# Designing a nanobody against a VRR-NUC domain-containing protein

The nanobody covers a helical face of this VRR-NUC domain-containing protein, along with a lysine-bearing loop and a hydrophobic patch where a strand meets another helix. All structures and binding outcomes here are predictions, with no affinity measurements behind them.

Target: MQRENDIERYLVKQMKDLGALCLKWTSPGTRGVPDRIVIYANHVYFVELKAPGKKPRADQVLMIEKIKDRGGEVFVISTKEEVKRFVDNLEDDREEADREYYDWIDERDQDEWFADEED

Starting nanobody: QVQLQESGGGLVQAGGSLRLSCTASGRPDDIDDIGWFRQAPGKEREFVATVELEDDETDYADSVKGRFTISRDNAKNTVYLQMNSLKPEDTAVYYCAAIFYDEGAFQFFIMYWGQGTQVTVSS

Computed backbone of the complex, before any changes:
């Protein structure tokens, strides 16, 4: 039986092992913000934690929509298996960012090599 | 896809009452919750009330508890918001929303919004 606190502890441990920041988010005067901010490999993720079988309240749903509308990545996680899938998502994003960085370096180096060419 | 049609908005004096209606069509059997939200000029949209369609559990924002009542008519796929003891600060566009929970990796819910109905409470 998984409880919300058990899932949160597992998330925190997995983020620490990955080298990600996983900070508790509080916003005085604003209700419904996600529980955690995760920062890893040039990405920021918001995580809402729930016990299995529980769903976000409507005010939380609205806040999550507001965050998504502004380009925020929000994940609702209610099991340890979902934490493992979240880790996979973070690693995929890191691998994609690494490929984009090296592609950019290759393009920059080619541009410098041919910088004196016309049009 | 689900479609929502609100009605019942209007102008009312403080202390008065209005009843809003929200009718769902398309795929109404799959909706988990229907809720009312509102947006006053210059403010962010805020939660007002919800009803869970499976078990009729309700929830209300603190600012409307005791004054507003959400209810439903299953035969018509219609949810109502009875608004009593209205105050000028209740002035807003009121939106009906349908919430679907579950399905897909990390996407815990999907919301569909109606077009909104204006409620104006004069002092």
């Amino acid at each position: 039986m998984q409880r919300e606190n058990d899932i949160e502890r597992y998330l925190v441990k997995q983020m620490k092992d990955l080298g990600a920041l996983c900070l508790k988010w509080t916003s005085p005067g604003t209700r419904g913000v996600p529980d955690r901010i995760v920062i890893y490999a040039n990405h920021v993720y918001f995580v809402e934690l729930k016990a299995p079988g529980k769903k976000p309240r409507a005010d939380q749903v609205l806040m999550i929509e507001k965050i998504k509308d502004r380009g925020g990545e929000v994940f609702v996680i209610s099991t340890k298996e979902e934490v493992k899938r979240f880790v996979d998502n973070l690693e995929d994003d890191r691998e994609e960012a690494d490929r984009e960085y090296y592609d950019w370096i290759d393009e920059r180096d080619q541009d410098e090599w041919f910088a004196d060419e016309e049009d | 896809q689900v479609q929502l049609q609100e009605s019942g908005g209007g102008l009312v004096q403080a202390g008065g009452s209005l009843r809003l209606s929200c009718t769902a069509s398309g795929r109404p059997d799959d909706i988990d919750d229907i809720g009312w939200f509102r947006q006053a000029p210059g403010k962010e949209r805020e939660f007002v009330a919800t009803v869970e369609l499976e078990d009729d559990e309700t929830d209300y924002a603190d600012s409307v508890k005791g004054r507003f009542t959400i209810s439903r008519d299953n035969a018509k796929n219609t949810v109502y918001l009875q608004m009593n003891s209205l105050k000028p600060e209740d002035t807003a566009v009121y939106y009906c929303a349908a919430i679907f929970y579950d399905e897909g990796a990390f996407q815990f819910f999907i919301m569909y919004w109606g077009q909104g109905t204006q409620v104006t409470v004069s002092s």

Numbering is sequential along each chain, rather than an antibody scheme. Swapped residues belong to the binder, and those they touch belong to the target. Each design is compared with the parent, the best sequence so far.

## CDR3 and the Val61 helix

The first design combines p.Glu52Leu, p.Phe108Asp, p.Phe109Lys and p.Met111His. Glu52 pairs with Lys55, Phe108 has no steady partner, and Phe109 and Met111 cover Val61 and Glu65, with Phe109 also reaching Ile64. Predicted affinity decreases sharply. No reliable pose emerges, perhaps because a salt bridge and hydrophobic cover vanish together.

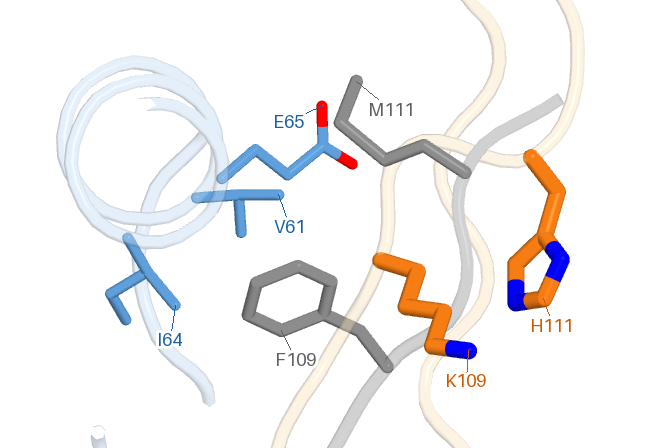
p.Phe109Lys and p.Met111His near Val61, Ile64 and Glu65, with old side chains gray, new ones orange and target residues blue. In every panel, a dashed line is a polar contact in that particular model; a bond that most other predictions lack is treated as absent in the text.

Next, p.Glu52Asp and p.Phe109Leu revisit the Lys55 bridge and the helix-covering ring. Predicted affinity decreases. Asp52 keeps the bridge, while Leu109 touches Val61 and Ile64 but misses Glu65; either shortening could be responsible.

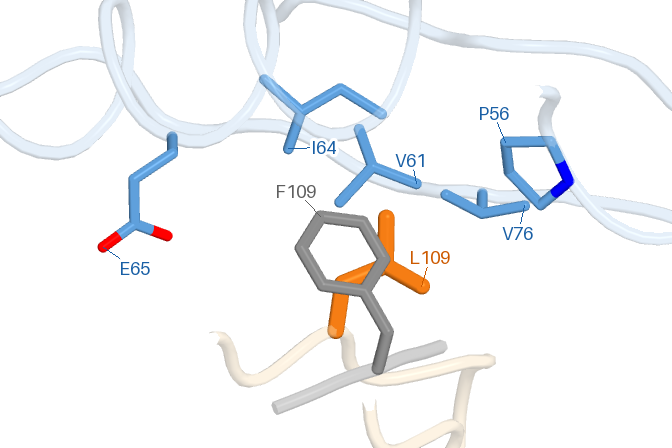
p.Phe109Leu beside target Pro56, Val61, Ile64 and Glu65.

p.Tyr101Ala and p.Phe106Ile replace two aromatics. Tyr101 lies against Lys55 and Val61 and hydrogen-bonds to the Pro56 backbone; Phe106 nestles among Phe75, Ile77, Glu82, Arg85 and Phe86. The result is a large decrease in predicted affinity. The pose is uncertain, plausibly because two anchors shrink at once.

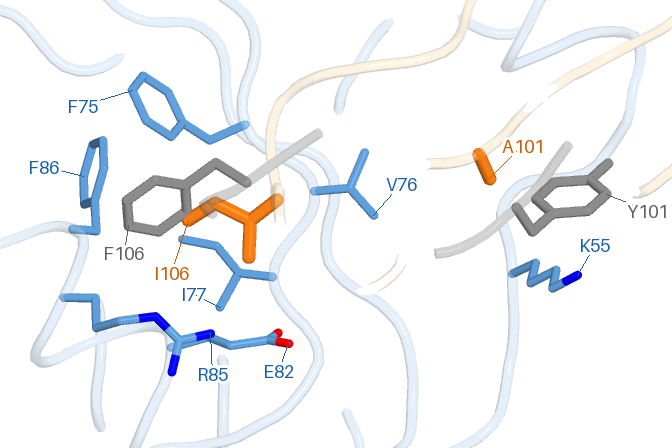
p.Tyr101Ala and p.Phe106Ile with target Lys55, Phe75 and Phe86.

p.Ile99Pro, p.Phe106Val, p.Phe108Met and p.Phe109Leu alter a residue grazing Val61, the Phe75 contact, an unengaged ring and the Ile64 contact, respectively. Predicted affinity decreases. With no dependable pose, lost aromatic packing and a proline-constrained backbone are only suspects.

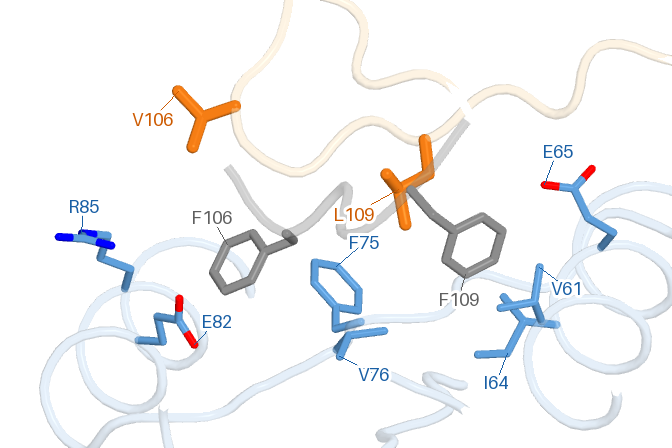
p.Phe106Val and p.Phe109Leu, overlaid on the parent's pose, near target Val61 and Phe75.

p.Tyr101Asp changes the Pro56 hydrogen-bond donor, and p.Phe108Trp enlarges the unengaged ring. Here predicted affinity decreases. Trp108 reaches Val76, but Asp101 has no steady contact and binder Glu52 stops packing against Lys55, so the losses seemingly outweigh the gain.

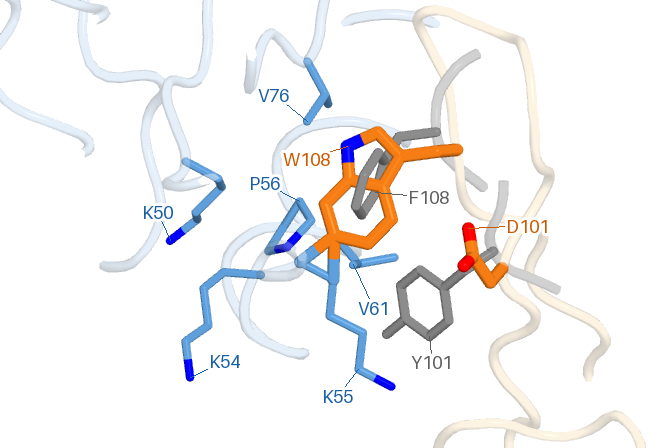
p.Tyr101Asp and p.Phe108Trp near target Lys55, Pro56 and Val76.

p.Asp33Trp replaces another salt-bridge partner of Lys55, while p.Phe109Val trims the ring over Val61 and Ile64. Predicted affinity decreases steeply. No convincing pose remains to separate the lost charge from the reduced packing.

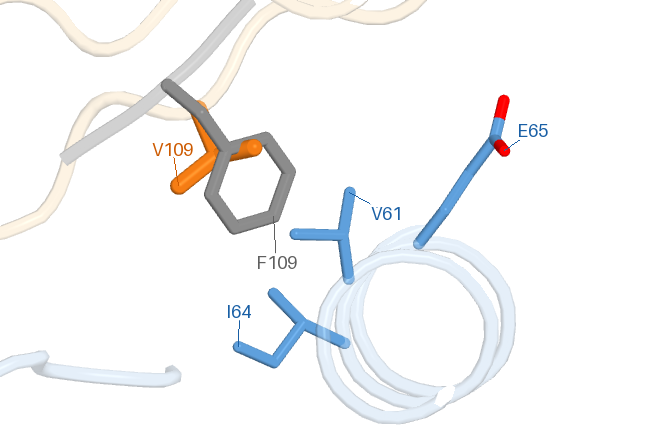
p.Phe109Val facing target Val61, Ile64 and Glu65.

p.Ile99Tyr and p.Tyr101Ile exchange the residue skimming Val61 with the one bonded to Pro56. A large decrease in predicted affinity follows. The binder cannot be placed confidently, suggesting that a tyrosine two positions away is no substitute.

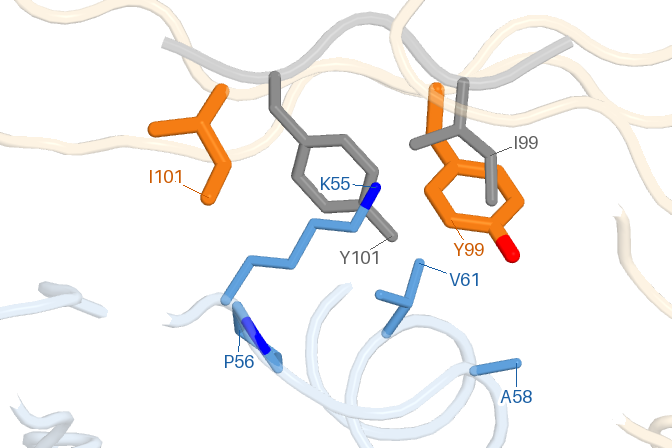
p.Ile99Tyr and p.Tyr101Ile near target Pro56, Ala58 and Val61.

p.Ile99Leu and p.Met111Gln change a light Val61 contact and a firmer one spanning Val61 and Glu65. Predicted affinity decreases greatly. The pose is unresolved; a polar amide may suit Val61 poorly, though altered branching at 99 could also matter.

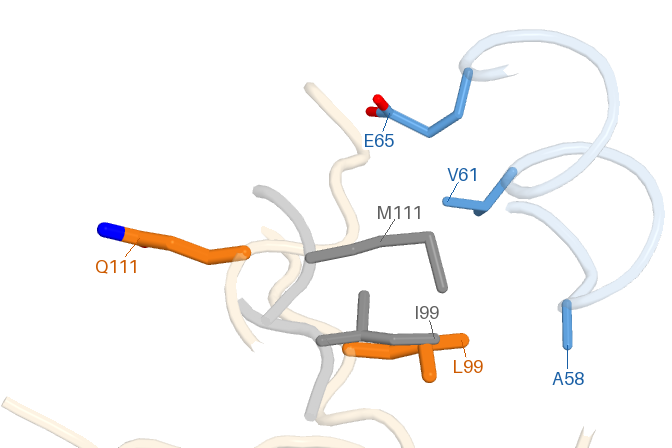
p.Ile99Leu and p.Met111Gln beside target Ala58, Val61 and Glu65.

## The Lys55 loop and adjoining strand

p.Asp32Glu and p.Gln107Leu change two residues without steady target partners. Predicted affinity increases, making this design the parent. Glu32 bridges to Lys55 and Leu107 settles against Lys55, Pro56 and Val76, although binder Glu52 loses its Lys55 packing. Longer acidic reach and added hydrophobic contact could both help.

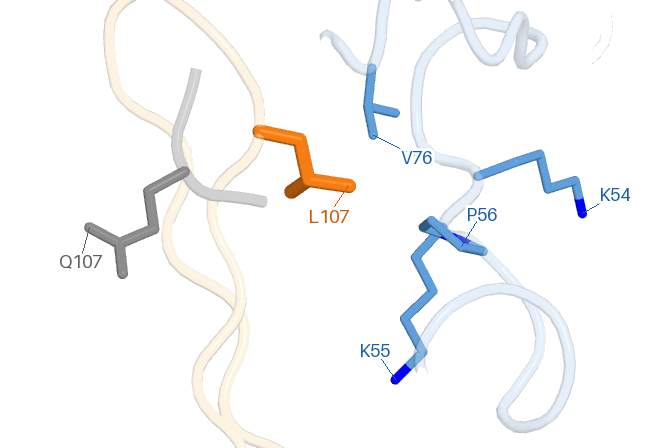
p.Gln107Leu near target Lys55, Pro56 and Val76, with the old binder overlaid on the new pose.

Now come p.Asp33Gln, p.Ala105Trp, p.Phe106Asn and p.Phe109Thr. The old residues supply, respectively, a Lys55 bridge, a backbone hydrogen bond to Arg85, and packing around Phe75 and Val61. Predicted affinity holds about steady, and the parent stays. Gln33 brushes Pro56 and Ala58, Thr109 keeps only Val61, and Asn106 touches Phe75 and bonds to the Val76 backbone. Trp105 covers Phe75, Arg85 and Phe86, possibly standing in for the missing Phe106 ring.

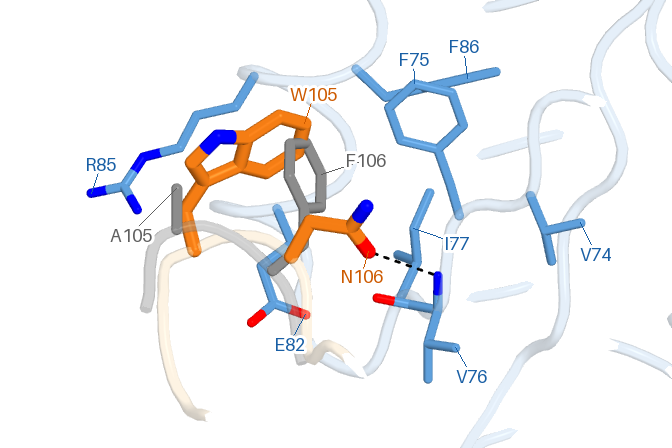
p.Ala105Trp and p.Phe106Asn among target Phe75, Val76, Arg85 and Phe86.

p.Leu107Gln reverts the new Val76 contact, and p.Phe109Met replaces the ring on the Val61 helix. Predicted affinity is essentially unchanged, so neither is kept. Gln107 still touches Lys55 and Val76 and bonds to the Lys54 backbone; Met109 spans Pro56, Val61, Ile64 and Val76. Binder Trp113 gains a Glu65 hydrogen bond while binder Asp62 loses its Arg31 bridge, so the changes may offset each other.

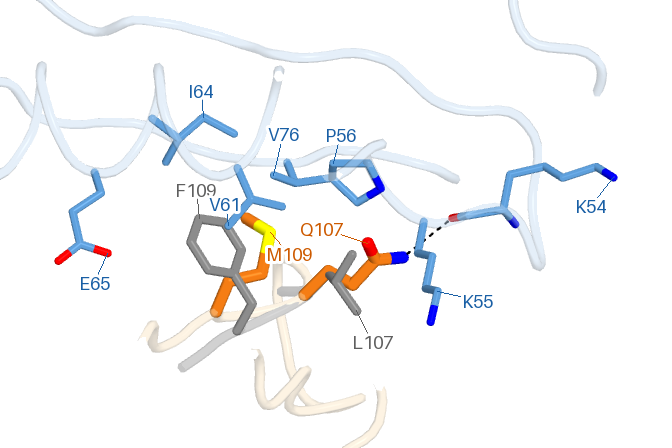
p.Leu107Gln and p.Phe109Met near target Lys54, Val61 and Val76.

The next design carries p.Asp30Glu, p.Glu52Trp, p.Asp102Ile and p.Ala105Glu. Asp30 and Asp102 lack steady contacts, Glu52 now only grazes Lys55, and Ala105 bonds to Arg85 through its backbone. Predicted affinity increases, and all four enter the parent. Trp52 lies against Arg57, Glu105 adds packing on Arg85, and Glu30 and Ile102 remain unengaged. Binder Asp33 (leaving Lys55) and binder Glu57 both bridge to target Arg57. Engaging that arginine may help, but no swap is isolated.

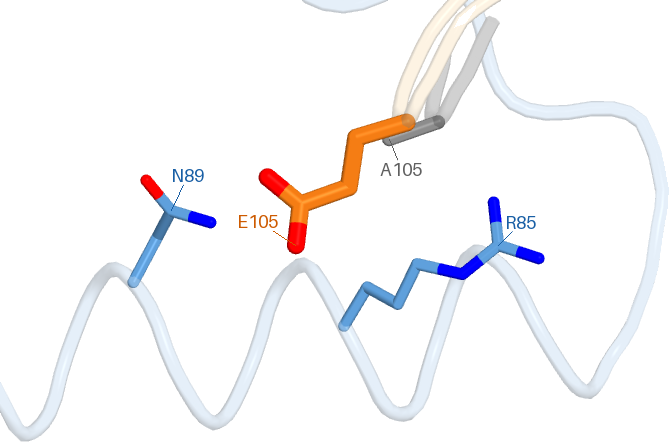
p.Ala105Glu beside target Arg85 and Asn89.

## CDR3 across the Pro56 and Phe75 surfaces

p.Ile99Lys and p.Tyr101Asn replace Ile99, now resting on Ala58 and Val61, and the tyrosine bonded to Pro56. Predicted affinity decreases heavily. No trustworthy pose appears; polar groups probably serve this nonpolar surface badly.

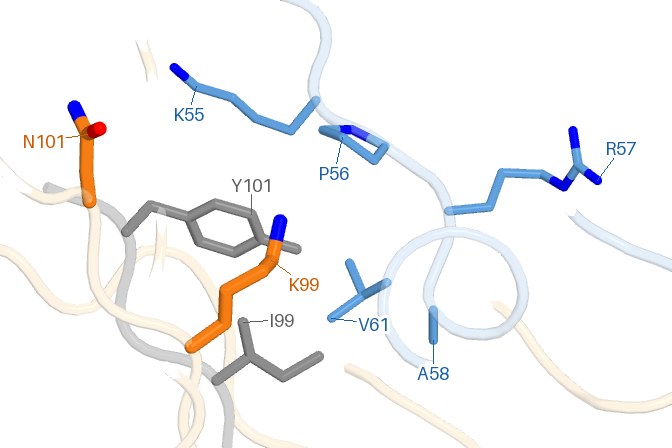
p.Ile99Lys and p.Tyr101Asn near target Pro56, Ala58 and Val61.

p.Asp33Trp and p.Phe106Ser alter an Arg57 bridge and the ring against Phe75 and Phe86. The decrease in predicted affinity is large. Trp33 touches Ala58 and Val61, but binder Trp52 leaves Arg57 and Ser106 merely skims Glu82. This time no neighboring tryptophan fills the vacated patch, which may explain the cost.

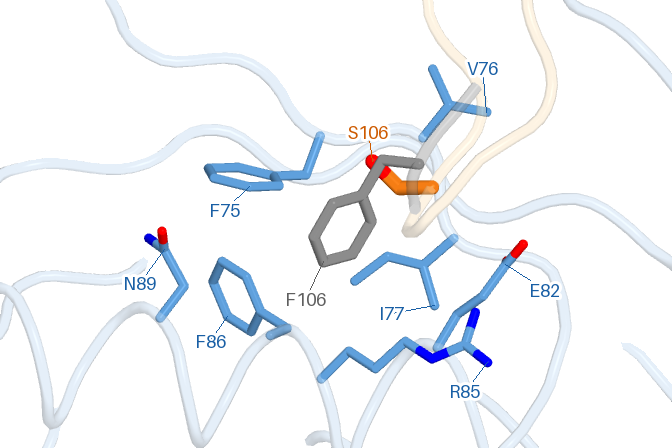
p.Phe106Ser facing target Phe75, Glu82 and Phe86.

p.Ile99Phe and p.Phe106Trp enlarge the residues on Ala58 and Val61 and at the Phe75 patch. Predicted affinity decreases. Trp106 keeps the same partners, but Phe99 loses Val61, and binder Asp33 releases Arg57 as binder Glu103 finds Lys55. Extra bulk may disturb the fit.

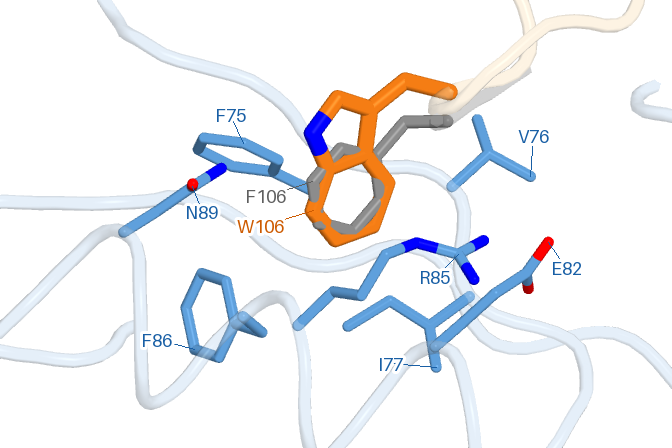
p.Phe106Trp among target Phe75, Arg85 and Phe86.

p.Ile102Val shortens an unengaged residue, and p.Leu107Met changes the contact with Lys55, Pro56 and Val76. Predicted affinity increases, giving a new parent. Val102 remains unengaged, Met107 retains Lys55 and Val76, and binder Phe109 takes over Pro56. Methionine's flexibility might ease packing, though the contacts hardly explain the gain.

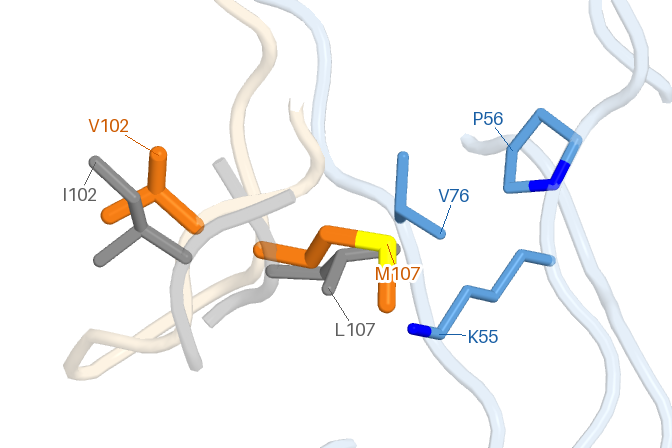
p.Ile102Val and p.Leu107Met with target Lys55, Pro56 and Val76.

Another design brings p.Glu57Asp, p.Gly104Gln, p.Phe106Leu and p.Met107Phe. The old residues, in order, bridge to Arg57, graze Arg85, fill the Phe75 patch, and touch Lys55 and Val76. Predicted affinity decreases sharply. Asp57 keeps its bridge and Phe107 adds Pro56, but Gln104 is unengaged and Leu106 retains only Phe75 and Arg85. Binder Tyr101 also loses Val61, and binder Glu105 its Arg85 bond, suggesting a poorly seated CDR3.

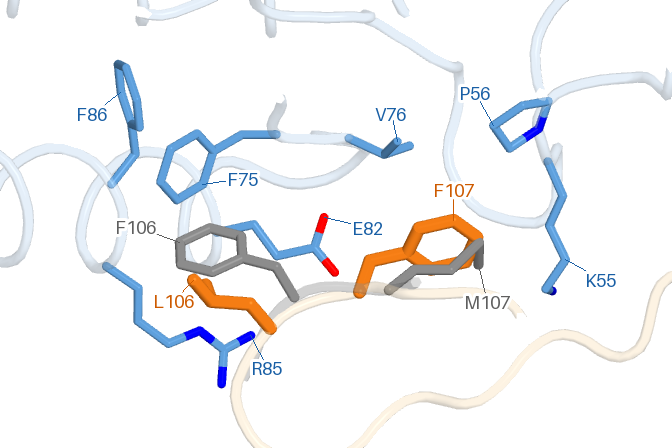
p.Phe106Leu and p.Met107Phe near target Phe75, Val76 and Phe86.

p.Tyr101Trp and p.Met111Leu replace the Pro56 hydrogen-bond donor and the residue over Val61 and Glu65. Again, predicted affinity decreases greatly. Both keep their packing partners, but the Pro56 bond disappears and binder Trp52 leaves Arg57. The missing hydroxyl is a plausible cause, though Leu111 may contribute.

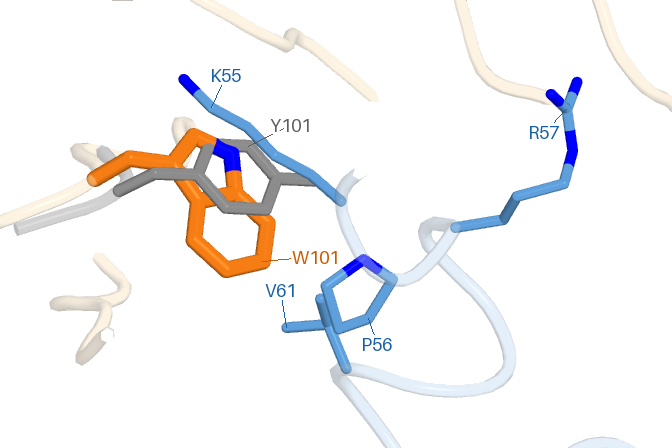
p.Tyr101Trp beside target Lys55, Pro56 and Val61.

## The whole interface

The best design carries p.Asp30Glu, p.Asp32Glu, p.Glu52Trp, p.Asp102Val, p.Ala105Glu and p.Gln107Met. Its predicted affinity is far above that of the start, with moderate confidence in the modelled interface.

Final nanobody: QVQLQESGGGLVQAGGSLRLSCTASGRPDEIEDIGWFRQAPGKEREFVATVWLEDDETDYADSVKGRFTISRDNAKNTVYLQMNSLKPEDTAVYYCAAIFYVEGEFMFFIMYWGQGTQVTVSS

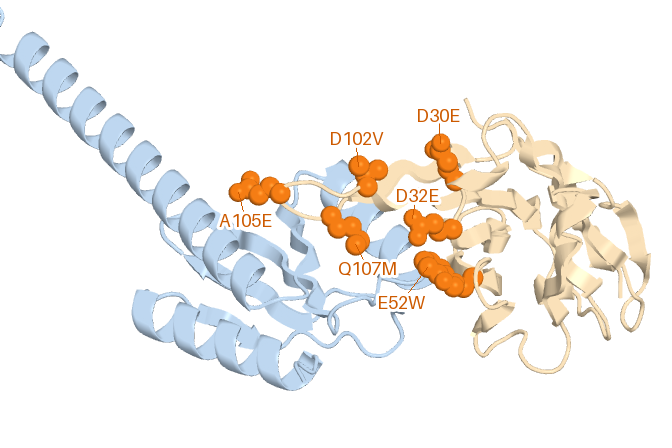
The final complex, with the target pale blue, the binder pale orange and changed side chains as orange spheres.

The predictions favor a nonpolar CDR3 core. Binder Tyr101 offers both a ring and a hydroxyl to the Pro56 region, while Ile99 and Met111 cover target Val61. Every design replacing any of these three fares worse, though always with other swaps present. The target's Phe75 patch favors an aromatic, preferably Phe106, although Trp105 may substitute. Binder 109 suits phenylalanine or methionine, and 107 suits methionine or leucine against target Val76.

Around that core, the models favor acids facing the target's basic residues: binder Glu32 to Lys55, Glu57 to Arg57, and framework Glu44 to Lys66 and Arg70. Binder Trp52 adds packing on Lys55 and Arg57, while the untested framework aromatics Phe37, Phe47 and Trp113 cover the helix around target Ala58 and Leu62. The predictions argue against removing the tyrosine's hydrogen bond, leaving the Phe75 patch uncovered, or putting charge or extra bulk at binder 99.